Amino acid replacements in a minibinder against an FHA domain-containing protein

The target was an FHA domain-containing protein from Actinomycetes.

Target sequence, possibly a single domain: MCCVFGAGADEMGEDASRRDFRVGDVLRVSCPQARARVAHVSSFHASVEWPLGEIDPESGIGWNGRRAFAVPAGSIERIMSLFRTEPEPSDLRVGDSCLVGVPETLVRVIDIGRYDPPQDVGWLPRPHTMLVVVPADLPDEALPEDAGDTIDLESAAPLTIELVSRG

Starting binder sequence: MKKTKQILEYFDYYDRDASKRQAYQLIKLLLIAFDIYVSDSDDEEEIEEFKEALKEKIDEMIKKHGLDPKTIRFRMYEVFSIR

A model of the two together, with the target as the first chain:
Amino acid sequence: MCCVFGAGADEMGEDASRRDFRVGDVLRVSCPQARARVAHVSSFHASVEWPLGEIDPESGIGWNGRRAFAVPAGSIERIMSLFRTEPEPSDLRVGDSCLVGVPETLVRVIDIGRYDPPQDVGWLPRPHTMLVVVPADLPDEALPEDAGDTIDLESAAPLTIELVSRG
Amino acid sequence: MKKTKQILEYFDYYDRDASKRQAYQLIKLLLIAFDIYVSDSDDEEEIEEFKEALKEKIDEMIKKHGLDPKTIRFRMYEVFSIR
């Protein structure tokens, strides 16, 4: 492997081959199941404290894996959510223990947002790279304009993300 | 600064350079953030303030990006009509 960017030690912190995703890339995404606690339930969303630990339940619900995820319920995200719960979101009640994870899933990158955000407010994620992904077997001509789920690369833990192929 | 203002400024920043697809995803996230905020607040005036600001923000995004309002309005009804 060649470390060819010439700007000194700062370049050793980048792995250009793994995190330079492009539209059309097929990725394998997974996350082992872990126990979570249901923090909020509506007919459209379920939020969890995940992974379960010393997360302050009153600190709010964020987009990263150390805080509650909003796990779509009902018809809003019928085809596109990466995360799964056991039991299904429609069966969750506030205070329940549940399992949250991402089964090994092939997805295709259909859009990428790259940002240089200002100083954050501490309780919101600050993505620099947001991927919009769909199931890899869903062809482009079948995609509605609002299709996809997002991956915030800078807050992707505990997701495992592997480049499978270039589109 | 109120959480409502912080959330809206956050999404204003991300919407600045968003593609149409990203704009749809941002609207989904805005509606989730409102739903979570409402569940954590008992300040009815603040909730109504956020609801109105969010409607205005979404209308701006629809115009800016040329989004299809049908799907978005359905999601708004689902979120704002919860009792």
């Amino acid at each position: 492997m060649c470390c060819v960017f010439g700007a000194g030690a700062d370049e050793m912190g980048e792995d250009a081959s793994r995190r330079d995703f492009r539209v059309g890339d097929v990725l394998r995404v997974s996350c082992p199941q872990a126990r979570a606690r249901v923090a909020h339930v509506s007919s459209f969303h379920a939020s969890v404290e995940w992974p379960l630990g010393e997360i302050d339940p009153e600190s709010g619900i964020g987009w990263n894996g150390r805080r509650a995820f909003a796990v779509p319920a009902g018809s809003i995200e019928r085809i596109m959510s990466l995360f799964r719960t056991e039991p299904e979101p429609s069966d969750l009640r506030v205070g329940d223990s549940c399992l949250v994870g991402v089964p090994e899933t092939l997805v295709r990158v259909i859009d990428i947002g790259r940002y240089d955000p200002p100083q954050d407010v501490g309780w919101l994620p600050r993505p620099h790279t947001m991927l919009v992904v769909v199931p890899a077997d869903l062809p482009d001509e079948a995609l509605p304009e609002d299709a996809g789920d997002t991956i915030d690369l800078e807050s992707a833990a505990p997701l495992t993300i592997e480049l499978v192929s270039r589109g | 600064m109120k959480k409502t203002k912080q959330i809206l400024e956050y999404f204003d920043y991300y919407d600045r350079d968003a593609s149409k697809r990203q704009a749809y995803q941002l609207i989904k996230l805005l509606l989730i953030a409102f739903d979570i905020y409402v569940s954590d607040s008992d300040d009815e005036e603040e909730i109504e303030e956020f609801k109105e600001a969010l409607k205005e923000k979404i209308d701006e995004m629809i115009k800016k990006h040329g989004l299809d309002p049908k799907t978005i309005r359905f999601r708004m009804y689902e979120v704002f009509s919860i009792r």

All structures and binding outcomes described here were predicted by computer, and none came from an experiment.

Mutant 1. Q25A+I32L+R75T ranked worse than the parent sequence, at this point the starting design. In binder helix 2, Gln25 had rested against target Val132 and Thr150 and hydrogen-bonded to the backbone of Asp146 and Ala147, bonds that an alanine side chain cannot make. Leu32 lost the contact with target His45, and Thr75 in helix 4 gave up salt bridges to target Glu77 and Asp146. The missing polar contacts were a likely cause, although no single replacement could be blamed.

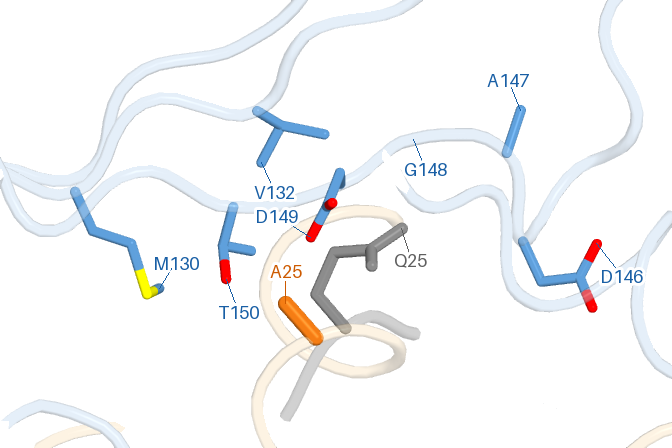
Q25A, with the old side chain in gray, the new one in orange, and target residues including Val132, Asp146, Ala147 and Thr150 in blue. The close-ups each come from a single predicted structure, whose polar contacts are dashed; the text goes by what most predictions agree on, which may be fewer bonds.

Mutant 2. R21N+K28F+L29I scored far below the parent sequence. The shorter Asn21 kept contact with target Asp111 and Glu145 but no longer reached Ile110 or Pro144. Binder Lys28 had donated hydrogen bonds to the target backbone at Asp146 and Gly148, whereas phenylalanine found no lasting partner, and Ile29 lost the contact with target Trp63. The binder also shifted, suggesting that these helix 2 residues together had helped to position it.

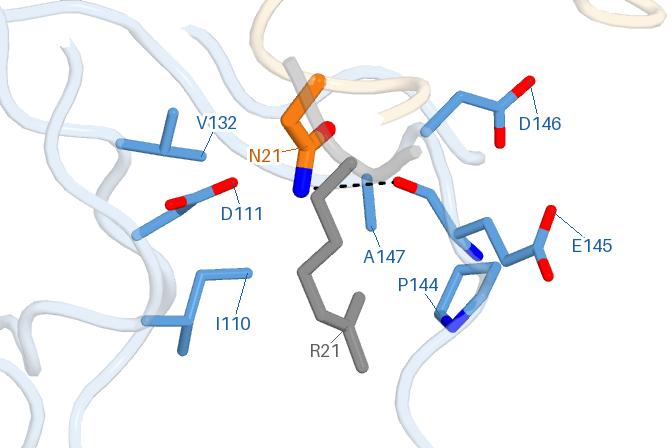
R21N beside target Ile110, Asp111, Pro144 and Glu145.

Mutant 3. S19W was computed to be unfavorable. Ser19, in the binder loop before helix 2, had formed a hydrogen bond with target Asp111, while tryptophan made no stable contact. A small hydroxyl group apparently suited this carboxylate better than a bulky ring did.

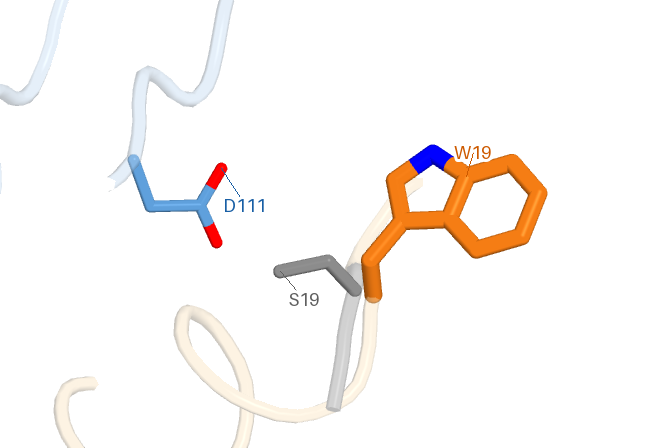
S19W and target Asp111.

Mutant 4. K20R+Y24K+E78W gave a large predicted loss. Arg20 preserved the salt bridge to target Glu145, and Trp78 lay against target Phe44 as the glutamate had. Lys24 exchanged the tyrosine's hydrogen bond and packing with target Glu145 for a salt bridge to Asp146, and binder Ser39 stopped packing against target His40. These modest changes did not readily explain the size of the loss.

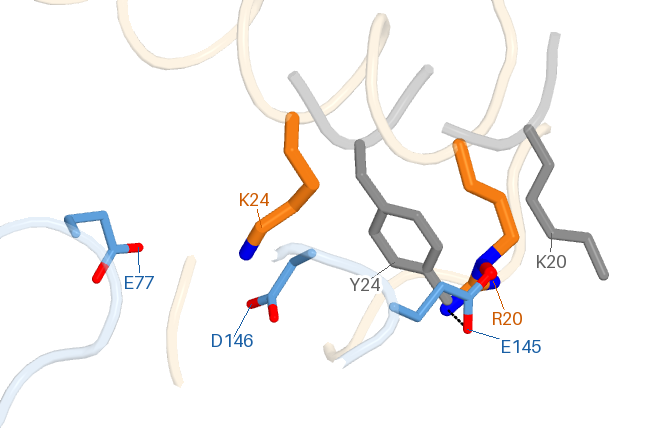
Y24K and K20R with target Glu77, Glu145 and Asp146.

Mutant 5. E78D ranked about level with the parent sequence and was not kept. The shorter acid in helix 4 stayed against target Phe44 and added hydrogen bonds to that residue's backbone and to Ser42. Binder Asp35 meanwhile switched its bond from target Ser42 to Ser47, so the polar network seemed to rearrange without net benefit.

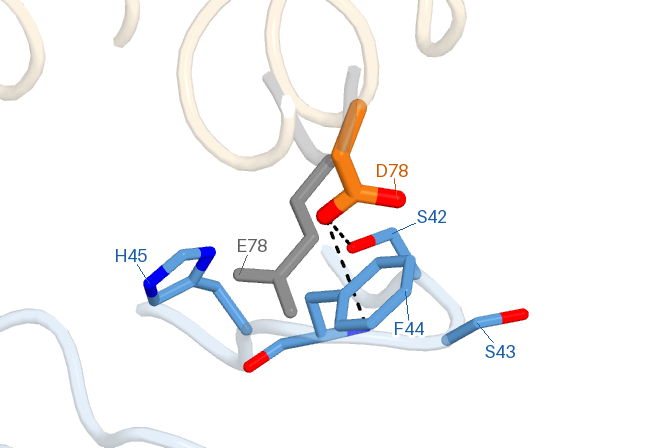
E78D near target Ser42, Phe44 and His45, with the old binder overlaid on the new pose.

Mutant 6. I82R was computed to be neutral, and the parent sequence was retained. Ile82, in the binder's terminal loop, had leaned on target Phe44, whereas arginine had no consistent partner. Binder Phe11 also parted from target Trp63. Neither contact appeared to contribute much.

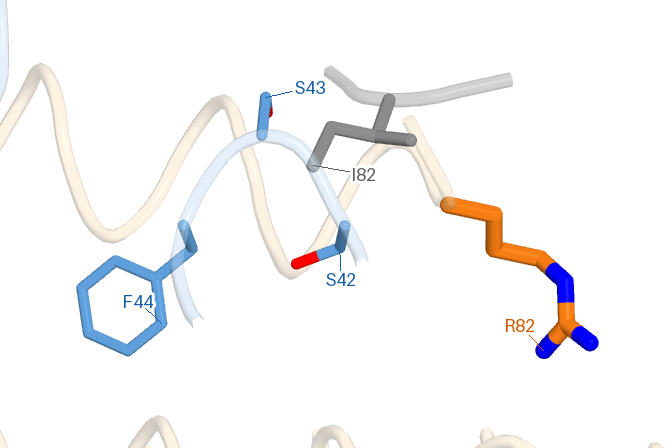
I82R with target Ser42, Ser43 and Phe44.

Mutant 7. Y10A+L29P+D35Y scored below the parent sequence. In binder helix 1, Tyr10 had covered target Leu124 and Pro125 and bonded to the Pro125 backbone; alanine met only Val121. Tyr35 lay against target Ser42 and His45 without the aspartate's hydrogen bonds. Pro29 still touched target Trp63, but proline lacks the amide hydrogen that a helix relies on. Any of these changes could have contributed to the loss and to the accompanying shift in the binder's position.

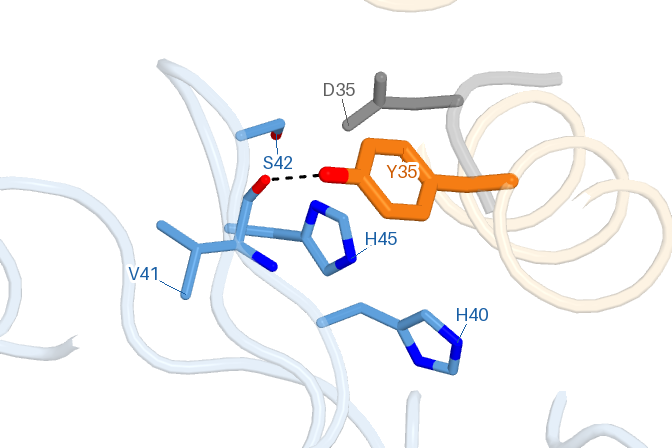
D35Y among target His40, Ser42 and His45.

Mutant 8. Q6W left the ranking essentially unchanged and was not adopted. Gln6 in binder helix 1 had hydrogen-bonded to target Trp123, while the new ring settled against Asp120 and Val121. Binder Ala33 gained contact with target Trp123, and Phe11 lost target Trp63. The added packing may simply have offset what was given up.

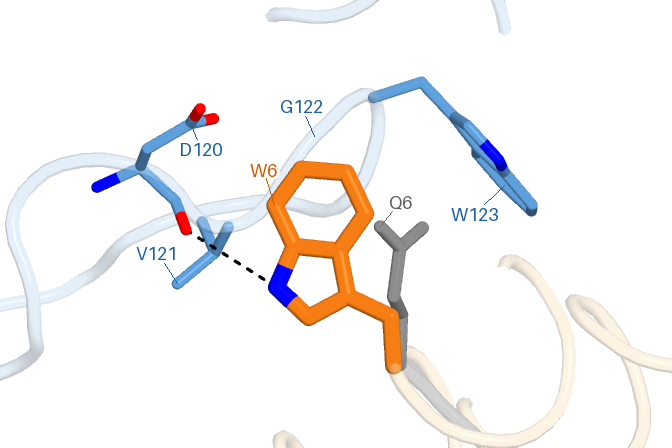
Q6W alongside target Asp120, Val121 and Trp123.

Mutant 9. For Y13P+Q25I+I82L, the result was a predicted loss. Binder Tyr13 had stretched along target Tyr115 to Pro118 and bonded to the Asp116 backbone, but proline only grazed this loop and may have distorted helix 1. Ile25 kept the packing against target Val132 and Thr150 without the glutamine's hydrogen bonds, Leu82 left target Phe44, and the binder moved. Since position 82 had already tolerated arginine, the other two replacements were the likelier causes.

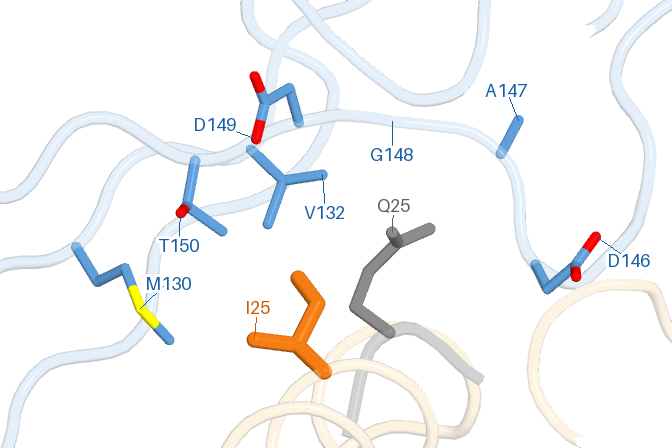
Q25I with target Met130, Val132, Asp146, Ala147 and Thr150.

Mutant 10. Y24K on its own ranked worse. Lysine maintained contact with target Asp146 but lost the tyrosine's packing and hydrogen bond with Glu145, and binder Gln22 lost its bond to target Tyr115. Even beside two acidic residues, a hydroxyl-bearing ring seemed more useful than a positive charge. The loss was smaller than in mutant 4, implying that K20R, E78W or both had added to the cost there.

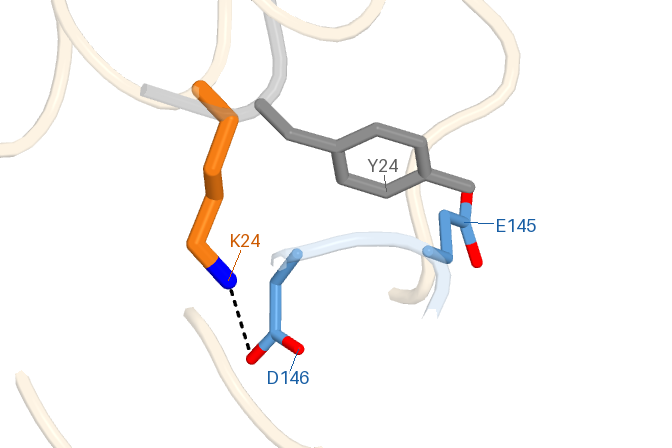
Y24K next to target Glu145 and Asp146.

Mutant 11. E78L ranked better and became the new parent sequence. Glu78 had rested on target Phe44, yet leucine merely brushed Ser43. Instead, binder Leu31 and Ile32 came into contact with target Phe44 and Ala33 with target Trp123, while binder Gln6 and Phe11 lost their links to target Trp123 and Trp63. Given that aspartate had been neutral, removing the negative charge may have let nonpolar groups gather around Phe44. Tryptophan had been part of a large loss, however, so the benefit could not be assumed for every hydrophobic residue.

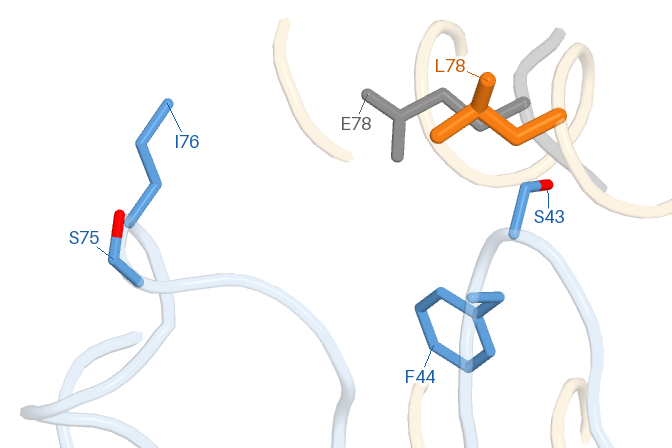
E78L with target Ser43, Phe44, Ser75 and Ile76.

Mutant 12. E9I+Y14H+L31R scored below the parent sequence, which now carried Leu78. His14 in binder helix 1 remained against target Tyr115 and Pro127 but lost the tyrosine's contact with Pro117 and its bond to the Pro127 backbone. Ile9 scarcely reached target Val121, and neither Arg31 nor its neighbor Ile32 held on to target Phe44. The shorter reach of histidine and the loss of nonpolar packing were both plausible causes.

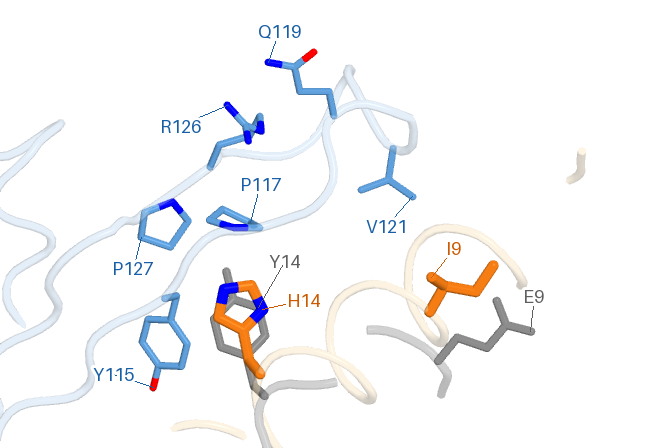
Y14H and E9I with target Tyr115, Pro117, Val121 and Pro127.

Mutant 13. I36E+D68N+R75K produced no clear predicted change, so the parent sequence stood. Ile36 in binder helix 2 had touched target Trp63 and Trp123, whereas glutamate formed hydrogen bonds to His45 and Ser47 and a salt bridge to Arg66. Lys75 kept the bridge to target Asp146 but not to Glu77, and binder loop position 68 stayed at the fringe of the interface. The new polar bonds may only have repaid the lost contacts and the cost of stripping water from a charge.

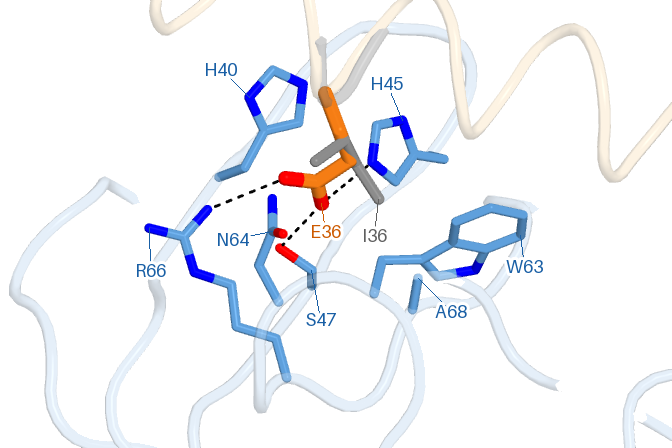
I36E amid target His40, His45, Ser47, Trp63 and Arg66.

Mutant 14. A18S+K20R+L31Y was computed to be unfavorable. Ser18 in the binder loop added a hydrogen bond to target Tyr115, and Arg20 retained the salt bridge to target Glu145. Tyr31, however, lost the leucine's contact with target Phe44, from which binder Ile32 also withdrew. As in mutant 12, disturbed packing there may have mattered, although K20R had also appeared in an earlier loss and could not be ruled out.

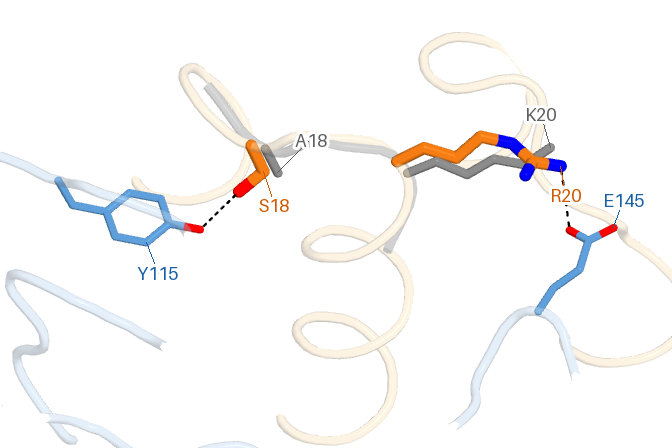
K20R and A18S with target Tyr115 and Glu145.

Mutant 15. D17R+Q22L+R75K brought a predicted gain, and all three replacements joined E78L in the parent sequence. Binder loop residue Asp17 had lacked a regular partner, but Arg17 bonded to the backbone of target Arg114 and, through its own backbone, to Tyr115. In helix 2, Leu22 traded the glutamine's hydrogen bonds for nonpolar contact with target Tyr115 and Met130. Lys75 preserved the salt bridges to target Glu77 and Asp146. Closer engagement around Tyr115 was a reasonable explanation, but no replacement was tested alone.

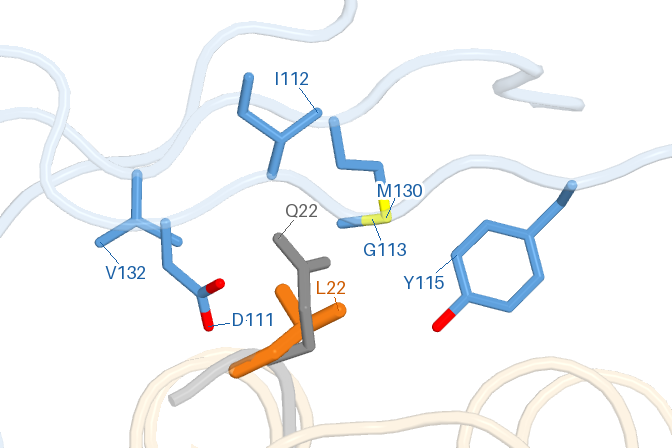
Q22L with target Asp111, Tyr115, Met130 and Val132.

Mutant 16. Y13I+K28H+V79Q ranked far worse than the updated parent sequence. Ile13 touched only target Pro118, giving up the tyrosine's contacts with Tyr115, Asp116 and Pro117. His28 lost the lysine's bonds to the target backbone at Asp146 and Gly148, and polar Gln79 only skimmed target Phe44, where valine had packed. Weakening the contacts of three helices at once probably accounted for the large effect.

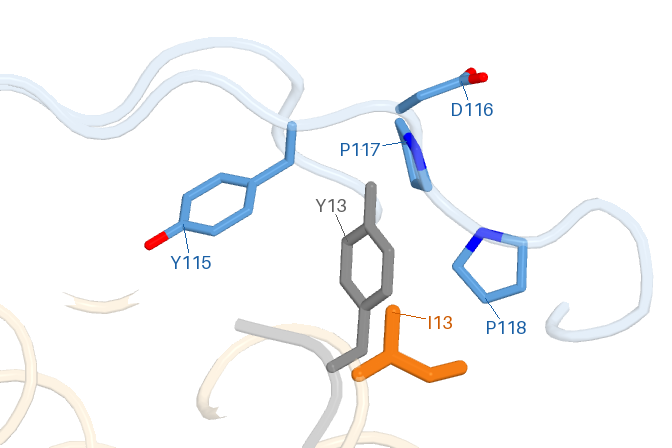
Y13I beside target Tyr115, Asp116, Pro117 and Pro118.

Mutant 17. F11L scored below the parent sequence. Neither side chain at this helix 1 position held a persistent contact with the target, so direct interactions did not explain the result. Among other small changes, binder Leu22 moved from target Tyr115 to Val132, hinting that the larger ring had supported the interface from within the binder.

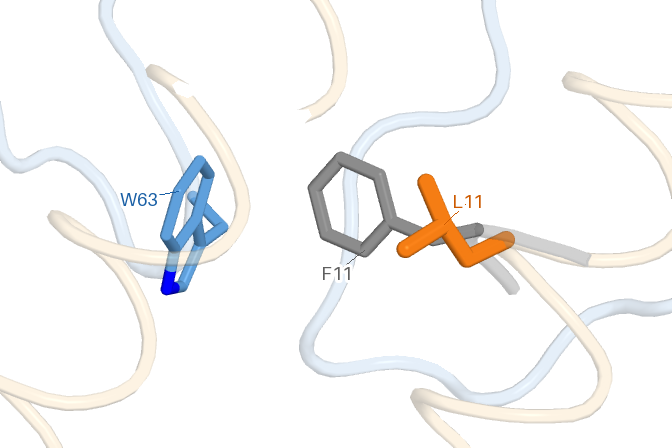
F11L and target Trp63.

The best design overall was mutant 15, which carried D17R+Q22L+R75K+E78L, ranked better than the starting design and had a confidently predicted interface.

Final binder sequence: MKKTKQILEYFDYYDRRASKRLAYQLIKLLLIAFDIYVSDSDDEEEIEEFKEALKEKIDEMIKKHGLDPKTIRFKMYLVFSIR

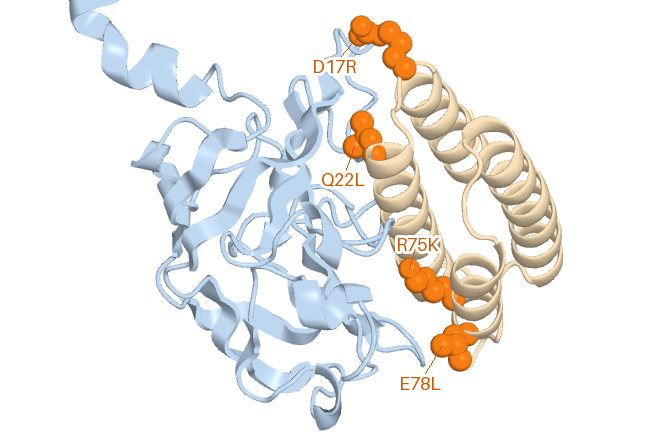
The whole final complex, with the target in pale blue, the binder in pale orange and the side chains that differ from the start as orange spheres.

Against this target, the predictions favored tyrosines at binder positions 10, 13 and 14, whose rings lay along the target loop from Tyr115 to Pro127 while hydrogen-bonding to its backbone. They also favored hydrogen-bond donors of suitable reach: small Ser19 for target Asp111, aromatic Tyr24 for target Glu145, and Gln25 and Lys28 for the target backbone from Asp146 to Gly148. Binder Arg21 lay across target Ile110 and Asp111, binder Asp35 bonded to target Ser42 and His45, and positive charges at binder positions 20 and 75 met the target's acidic side chains. Of these positions, only 19 and 24 were tested individually.

The predicted gains came with leucine in place of the acid at binder position 78, and with a combination that set Arg17 and Leu22 around target Tyr115. The predictions also favored keeping binder Phe11 and aliphatic residues at positions 31, 32 and 79, near target Phe44 and His45, while positions 6, 36 and 82 tolerated the changes in the neutral mutants. They weighed against tryptophan at position 19 and lysine at 24 and, on the evidence of combined replacements, against prolines within helices and side chains that gave up hydrogen bonds to the backbone of the target's loops.